# Side-chain swaps in a minibinder against cellulose synthase

This site on a gammaproteobacterial cellulose synthase posed a problem of mixed chemistry. Its helices presented tyrosines and leucines among charged residues, while its loops offered backbone groups for hydrogen bonding. A 64-residue minibinder had to cover the greasy patches and accommodate their polar neighbors.

Target sequence: MLKMRDGRRPLAGAVRPLWLALGLVCAGHVLAAEPSAAVVQTPPVVAQSAAAPSAAQISAAQIQQWAYSAQDISLPAVERADALRQLAAYPNQNSLVAVARSLRDENALVREAAVIAADPYQFAHRWRLLSPLLTDSSAEVRRVATLNLARDYGAMDEGQLRAMRQPLAEVSDYLAKQPDPALKQLQADLYRWTRQWAKAQAGYEQLLANQPDNPQLWLGLSDNLRAQQRDTEALAVLDKGLTALPENASLHYAKALTQVRLGDKTAAAATMEQAAELAGTNSYFWYLNGVLQEPLDLDKATGSFELAYRISGAPEQLYAVCDIYLRHAHPKSDACMSELGKIAPPEVLAELNGKRSGQAGNPSVLAGQ

Starting binder: NKTAKWLLKTFYERNGFEYDDDDDDDDEEILEKVEISTEKSKTLLLILARVLFKNPEEFKIKIL

Structure prediction before any mutation:
Amino acid sequence: MLKMRDGRRPLAGAVRPLWLALGLVCAGHVLAAEPSAAVVQTPPVVAQSAAAPSAAQISAAQIQQWAYSAQDISLPAVERADALRQLAAYPNQNSLVAVARSLRDENALVREAAVIAADPYQFAHRWRLLSPLLTDSSAEVRRVATLNLARDYGAMDEGQLRAMRQPLAEVSDYLAKQPDPALKQLQADLYRWTRQWAKAQAGYEQLLANQPDNPQLWLGLSDNLRAQQRDTEALAVLDKGLTALPENASLHYAKALTQVRLGDKTAAAATMEQAAELAGTNSYFWYLNGVLQEPLDLDKATGSFELAYRISGAPEQLYAVCDIYLRHAHPKSDACMSELGKIAPPEVLAELNGKRSGQAGNPSVLAGQ
Amino acid sequence: NKTAKWLLKTFYERNGFEYDDDDDDDDEEILEKVEISTEKSKTLLLILARVLFKNPEEFKIKIL
């Protein structure tokens, strides 16, 4: 999280916290509440809603039809709410417009669904759209709005924290009365997001006594420790979770990031490779493996970036493949740049070509030293 | 940085967002413009950070 300037980044300080945060961040936005990449889109509220699984190819026309249905007041509220829940998996500009309008719907079921559908957007958008709902007439709407925003508690300014005080107390009191284990997990998450470390730890540990096969509890407990800079203890928790769940890709991922923070680069790269292999089709895990492998094993790094691009088809990942090729004089450098040139402007290609040198990135030249 | 702005612009357009190309943006403002908080945006952030930060220590500290 960048902070310290008026609505902008400070010249020095805010960048430092982002550095510490991007792995299993103790205070960052990226790590908190991230689910297993292979299993679940991050549902906004586990027991009160279900995000639609993204199991099938959904057309742009279907997504647009859901955006229309959400805003069609001639449809029953249940149908409008259902359309909004579908949009949660497909963030784009039209979906965001539909969500924003539906947050003012007369019917509380629709407003609740719109809060859920706001989940994939960055905090600045979600605060602007959802903060009026912190005082909504419906208790259910207040609860989901509060939980949605609470994930970014560490990024809030003093005015935002003030606005959250009563809603957080209300949600905390509600969750304390709920016996459902999924709601107790949410309670522990809320304690973690709001920096109540001891209460979060107790909640996760109590749940793990009966649910040692729930990876989200191990992840939550380790994140709670990392938020306190207790990285060696977080690693121990993750190792214990991996005894129960040895093939869980998210636990290996969290372990790799913890090992990066502890400075164990060789172990981190080996652990990240395991996470990428277990997830199989997670492009982000393969990209990150490429980053960690590059100083240790260039062939693994190159193969990881290639696989990440093959999975995603994303232009930014094609750029990454060409970048590592050029920096290491790979035989496919020119072919890669030709493909990139079909979609990138000349100045991008020129800047990227500036990274190659007569000796830099040549493995045989480097090996001779 | 023109490469970072192109990467962000293509990400926005591919995901159905309009991109405001402000030439006055510094490197940290570019990173804050990532609109979606998903695993796709994490990959973009790592790629942008590699483009924007010149040394590996700064890259790893800021991102990982």

Every structure and binding effect described here was computed, not measured. In each round, a script chose swaps and applied them together to the running best binder.

## Round 1: Thr10Val and Leu64Pro

Once Thr10Val and Leu64Pro were made, the predicted interaction was about as strong as before. Val10 rested against target Pro315, which threonine had only grazed, and the binder's last residue moved from target Leu288 to Leu257. The pose shifted and some packing was lost elsewhere, so gains and losses may have cancelled. The starting design remained the running best.

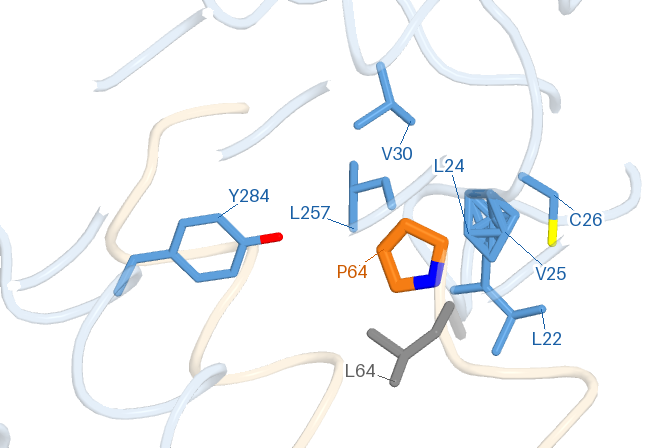
Leu64Pro near target Leu22, Leu257 and Tyr284, with the old side chain gray, the new one orange and target residues blue. Here and below, any dashes link polar atoms that lie close in one sampled model; the text goes by what most predictions agree on, which may be fewer bonds.

## Round 2: Arg14Glu and Asp25Leu

In this model, Arg14Glu and Asp25Leu appeared to leave the binder better at binding. Position 14, in the binder's first helix, gave up a salt bridge to target Glu316 but stayed against Pro315, where binder Thr10 now settled too. Binder loop position 25 had no lasting contact before or after. These contacts did not readily explain the gain, and neither swap could be credited alone. Both were carried forward.

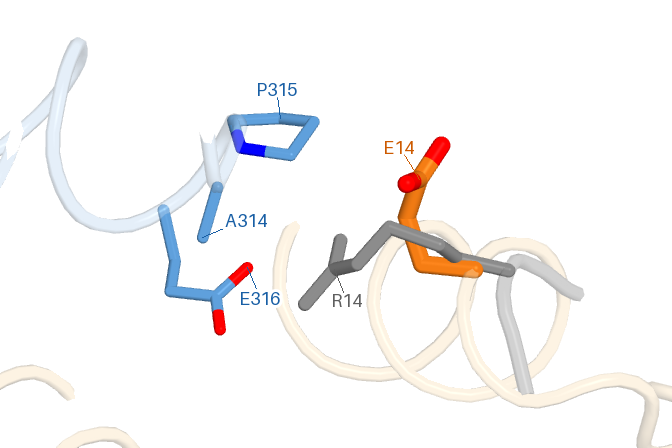
Arg14Glu beside target Ala314, Pro315 and Glu316.

## Round 3: Leu7Lys, Thr38Trp, Leu46Pro and Lys60His

Leu7Lys, Thr38Trp, Leu46Pro and Lys60His seemed highly unfavorable to predicted binding, and no reliable pose emerged. Leu7 had lain against target Glu316 and Tyr319, Leu46 against target Tyr287, and Lys60 against target Val291, while Thr38 had been peripheral. Proline, lacking a backbone NH, may have broken the binder's third helix, though the new charge or bulk could also have hurt. None was kept.

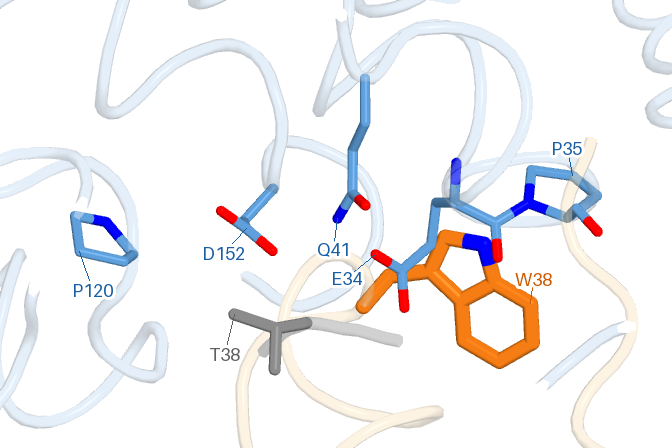
Thr38Trp, laid onto the earlier design's pose, near target Gln41 and Pro120.

## Round 4: Gly16Tyr and Arg50His

With Gly16Tyr and Arg50His in place, the modelled interaction was undermined. Binder position 16 lost its backbone hydrogen bond to target Gln93, perhaps because glycine allowed a loop shape that tyrosine resisted. In the third helix, His50 hydrogen-bonded to target Asp323, replacing arginine's salt bridge to target Glu294 and its contact with Arg327. The pair was dropped.

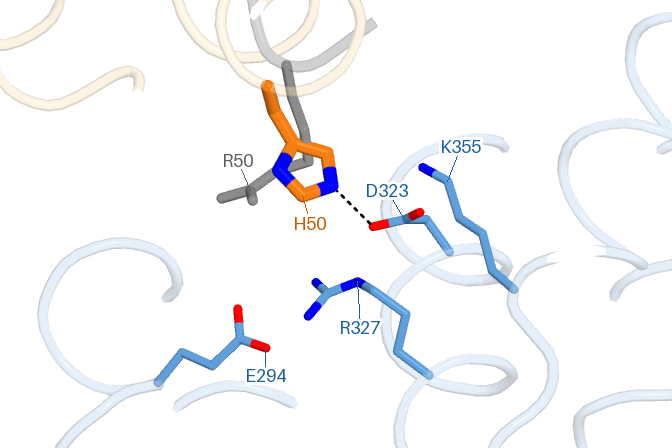
Arg50His among target Glu294, Asp323 and Arg327.

## Round 5: Thr43Phe and Leu46Phe

Thr43Phe and Leu46Phe appeared to make the binder far worse at binding in the model. Both rings reached more of the target from the third helix, including target Tyr284. However, the pose shifted, binder Gly16 lost its bond to target Gln93, and binder Phe17 left target Pro91 and Tyr121. Extra bulk in one patch may have pried another loose. Both swaps were discarded.

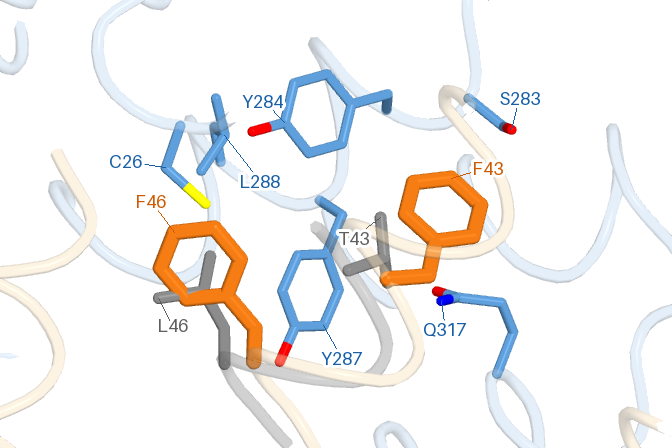
Thr43Phe and Leu46Phe with target Tyr284, Tyr287, Leu288 and Gln317.

## Round 6: Phe17Ile and Glu57Met

Placed in the running best, Phe17Ile and Glu57Met seemed unfavorable to computed binding. Phe17 had spanned target Pro91, Asn92, Gln93 and Tyr121, whereas isoleucine reached only Asn92, and binder Gly16 and Glu39 lost their hydrogen bonds. Position 57 hardly met the target in either form, which suggested that the missing ring mattered more. Neither swap was retained.

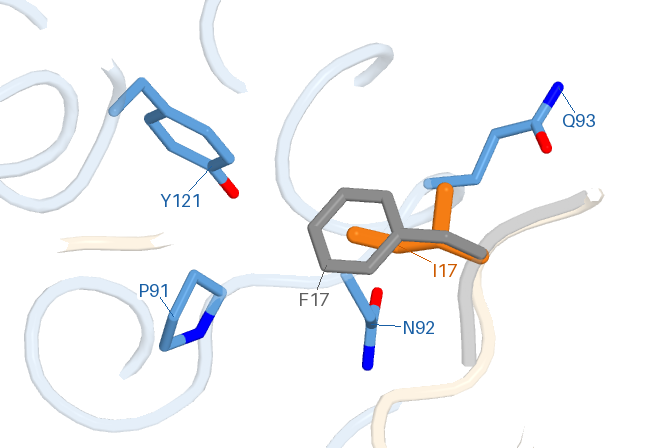
Phe17Ile beside target Pro91, Asn92, Gln93 and Tyr121.

## Round 7: Phe11Arg and Arg50Glu

Once Phe11Arg and Arg50Glu were made, the predicted interaction was severely weakened. Arg11 formed a salt bridge with target Glu316, which phenylalanine had only brushed, but Glu50 found no stable partner, possibly repelled by target Glu294 and Asp323. Binder Gly16 and Phe17 again lost much of their hold on the target. The running best stood.

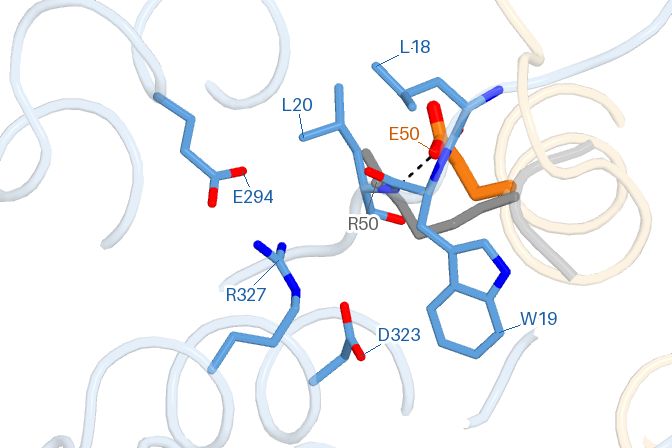
Arg50Glu with target Glu294, Asp323 and Arg327.

## Round 8: Glu35Met and Lys60Glu

In this model, Glu35Met and Lys60Glu left binding about the same. Met35 gave up a hydrogen bond to target His125 but still leaned on it and kept the backbone pairing with target Gln122, suggesting that this binder loop did not need the carboxylate. Glu60 drew away from target Val291. The swaps were not adopted.

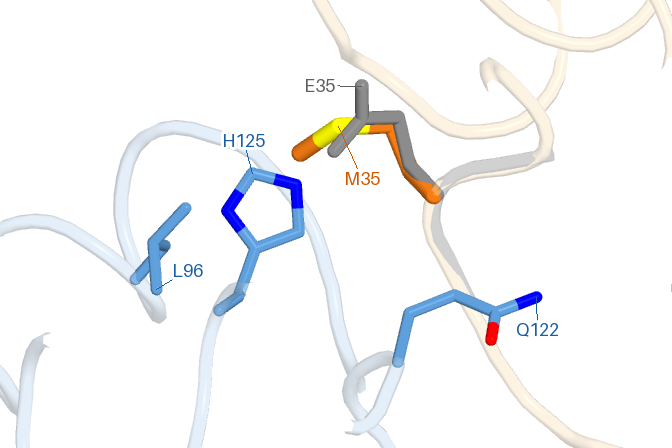
Glu35Met near target Leu96, Gln122 and His125.

## Round 9: Thr3Asn, Lys42Asp, Thr43His and Lys60Ile

Thr3Asn, Lys42Asp, Thr43His and Lys60Ile seemed strongly unfavorable to modelled binding. Asn3 hydrogen-bonded to target Tyr319 and Val348 instead of Glu351, Asp42 stayed on target Tyr284, and Ile60 only skimmed target Val291. His43 gained a hydrogen bond to target Gln317, while binder Ile47 lost its packing there and on target Tyr319. As in round 5, a ring at position 43 may have crowded the interface, though it was never tested alone. All were rejected.

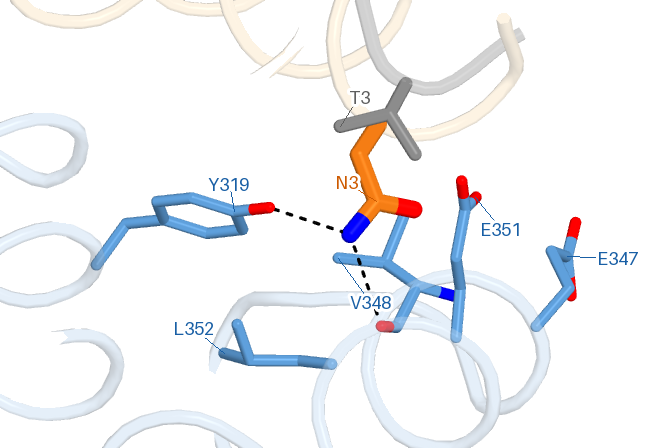
Thr3Asn among target Tyr319, Val348 and Glu351.

## Round 10: Val34Ile, Glu35Leu, Lys54Pro and Lys60Ile

After Val34Ile, Glu35Leu, Lys54Pro and Lys60Ile, the predicted interaction was strengthened. The backbone of Ile34 gained a hydrogen bond to target Gln122, and Leu35 kept the backbone pairing with that residue and the packing on target His125. Ile60 replaced lysine against target Val291, while position 54 still had no regular partner.

Elsewhere, binder Glu18 settled on target Gln93, and binder Arg50 lost its salt bridge, which was evidently dispensable here. Greasier side chains may have seated the loop better, or proline may have stiffened the binder. All four swaps entered the running best.

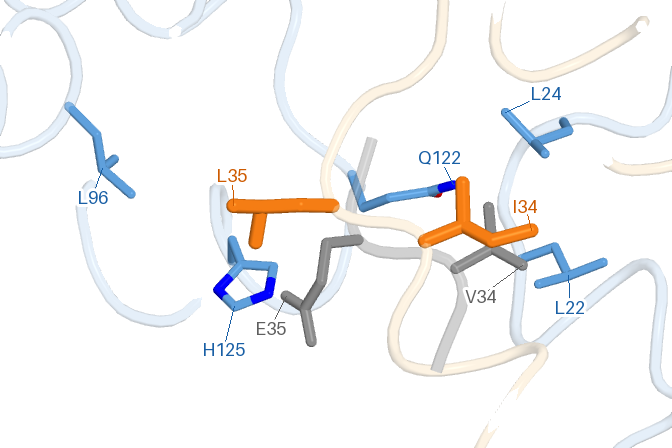
Glu35Leu and Val34Ile near target Leu96, Gln122 and His125.

## Round 11: Trp6Lys, Ile36Val, Glu57Leu and Leu64Phe

In the model, Trp6Lys, Ile36Val, Glu57Leu and Leu64Phe left binding far worse, and the binder could not be placed with confidence. Trp6 had covered target Tyr319, Ile343, Ala344, Pro345 and Val348, a hydrophobic patch poorly suited to lysine, making that swap the likeliest cause. Yet Ile36 had also rested on target Pro91 and Tyr121, and Leu64 on target Leu257, Val260 and Leu288. Only Glu57 had been free. The set was discarded.

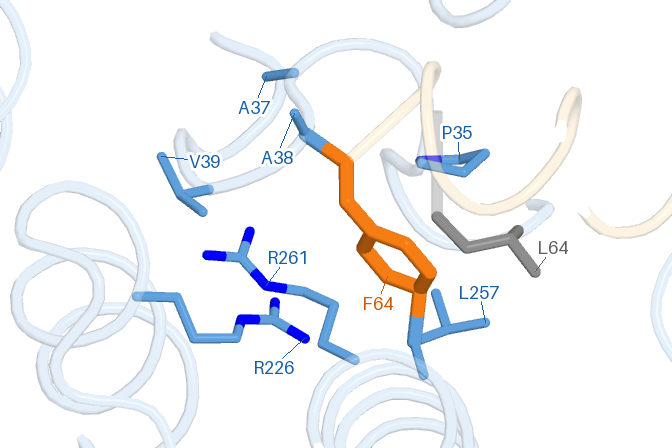
Leu64Phe with target Arg226, Leu257 and Arg261.

## Round 12: Ile63Leu and Leu64Pro

Ile63Leu and Leu64Pro seemed inconsequential for predicted binding. Leu63 took over the contact with target Leu257, and its backbone bonded to target Arg226 and Arg261. Pro64 moved to target Cys26 while keeping the backbone bond to target Arg226. The binder's tail apparently could rearrange at little cost, as in round 1. The running best was unchanged.

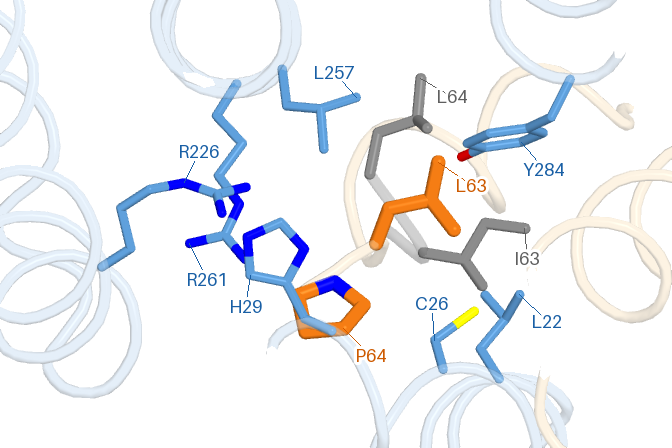
Leu64Pro and Ile63Leu, with the old binder laid onto the new pose, near target Cys26, Arg226, Leu257 and Arg261.

## Round 13: Glu14Arg, Leu31Ile, Ile34Val and Leu64Phe

Once Glu14Arg, Leu31Ile, Ile34Val and Leu64Phe were made, the computed interaction was undermined. Arg14 restored the salt bridge to target Glu316, and Val34 kept the backbone bond to target Gln122. However, Ile31 lost target Leu22, Phe64 lost target Val260, and binder Glu18 stopped leaning on target Gln93. The thinner packing may have outweighed any benefit from the salt bridge. Nothing was carried forward.

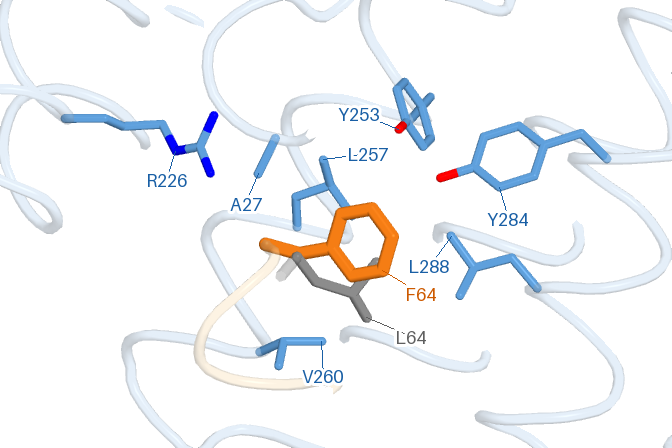
Leu64Phe among target Arg226, Leu257, Val260 and Leu288.

## Round 14: Glu14Arg, Ile34Thr, Glu39Asp and Glu57Asp

Glu14Arg, Ile34Thr, Glu39Asp and Glu57Asp appeared to worsen binding in this model. Arg14 again paired with target Glu316, Thr34 let go of target Gln122, and position 57 remained free. Glu39 had hydrogen-bonded to target Asn282 and lain against target Tyr284. Aspartate did neither, plausibly because it was one methylene shorter. These swaps were dropped.

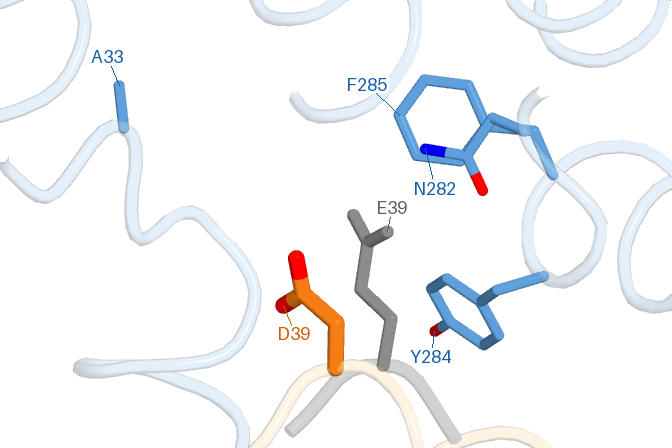
Glu39Asp near target Asn282, Tyr284 and Phe285.

## Round 15: Glu18Trp, Ile47Met, Glu58Trp and Phe59Met

In the running best, Glu18Trp, Ile47Met, Glu58Trp and Phe59Met seemed unfavorable to predicted binding. Trp18 lost the backbone bond to target Gln93. Met47 kept target Tyr287, Glu316 and Gln317 but missed Tyr319 and Ala320, suggesting that branched isoleucine filled this space better. Binder positions 58 and 59 stayed off the interface. None was kept.

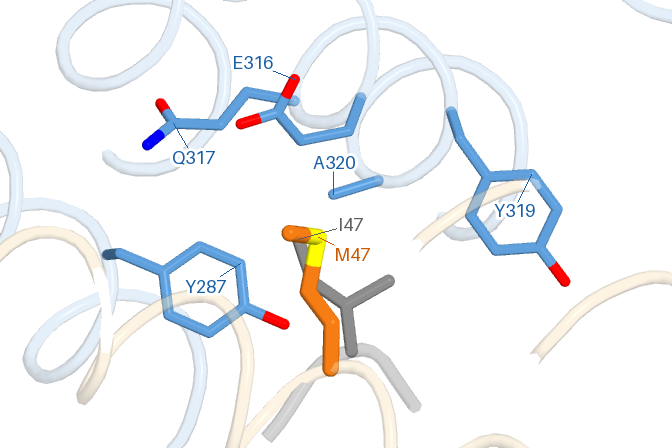
Ile47Met among target Tyr287, Glu316, Gln317, Tyr319 and Ala320.

## The final design

The overall best came from round 10 and carried Arg14Glu, Asp25Leu, Val34Ile, Glu35Leu, Lys54Pro and Lys60Ile. It was predicted to bind far better than the start, with a confidently modelled interface.

Final binder: NKTAKWLLKTFYEENGFEYDDDDDLDDEEILEKILISTEKSKTLLLILARVLFPNPEEFIIKIL

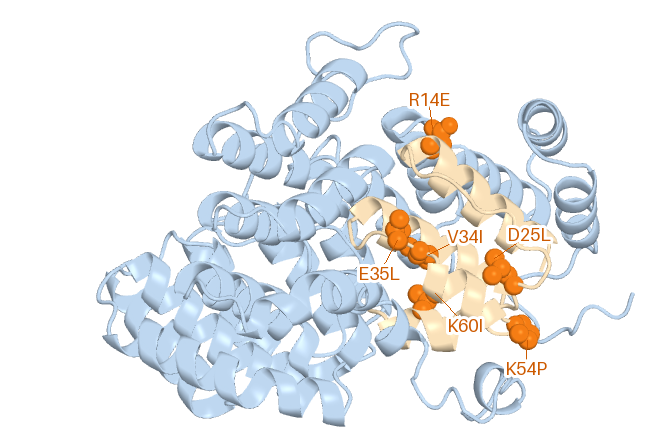
The final complex, with the target pale blue, the binder pale orange and side chains that differ from the start as orange spheres.

## What this target wanted from a binder

The predictions favored closely fitted hydrophobic packing around target Tyr287 and Tyr319. On the binder, that meant a large aromatic at Trp6, aliphatic chains at Leu7, Leu46 and Ile47, and a small residue at Thr43, with Glu39 long enough to reach target Asn282.

They also favored backbone hydrogen bonds to target Gln93, Pro120 and Gln122. The best binder supplied these from loops holding flexible Gly16, aromatic Phe17 and Glu18, and aliphatic residues at 34 to 36 followed by Ser37. Designs with glutamate at binder position 14 and arginine at 50 fared best, while the tail tolerated proline.

Because swaps always came in groups, these preferences remained inferences. The predictions argued against rings at binder position 43, proline within the third helix, lysine at 6 or 7, and any new salt bridge or extra packing that came at the expense of the loop contacts.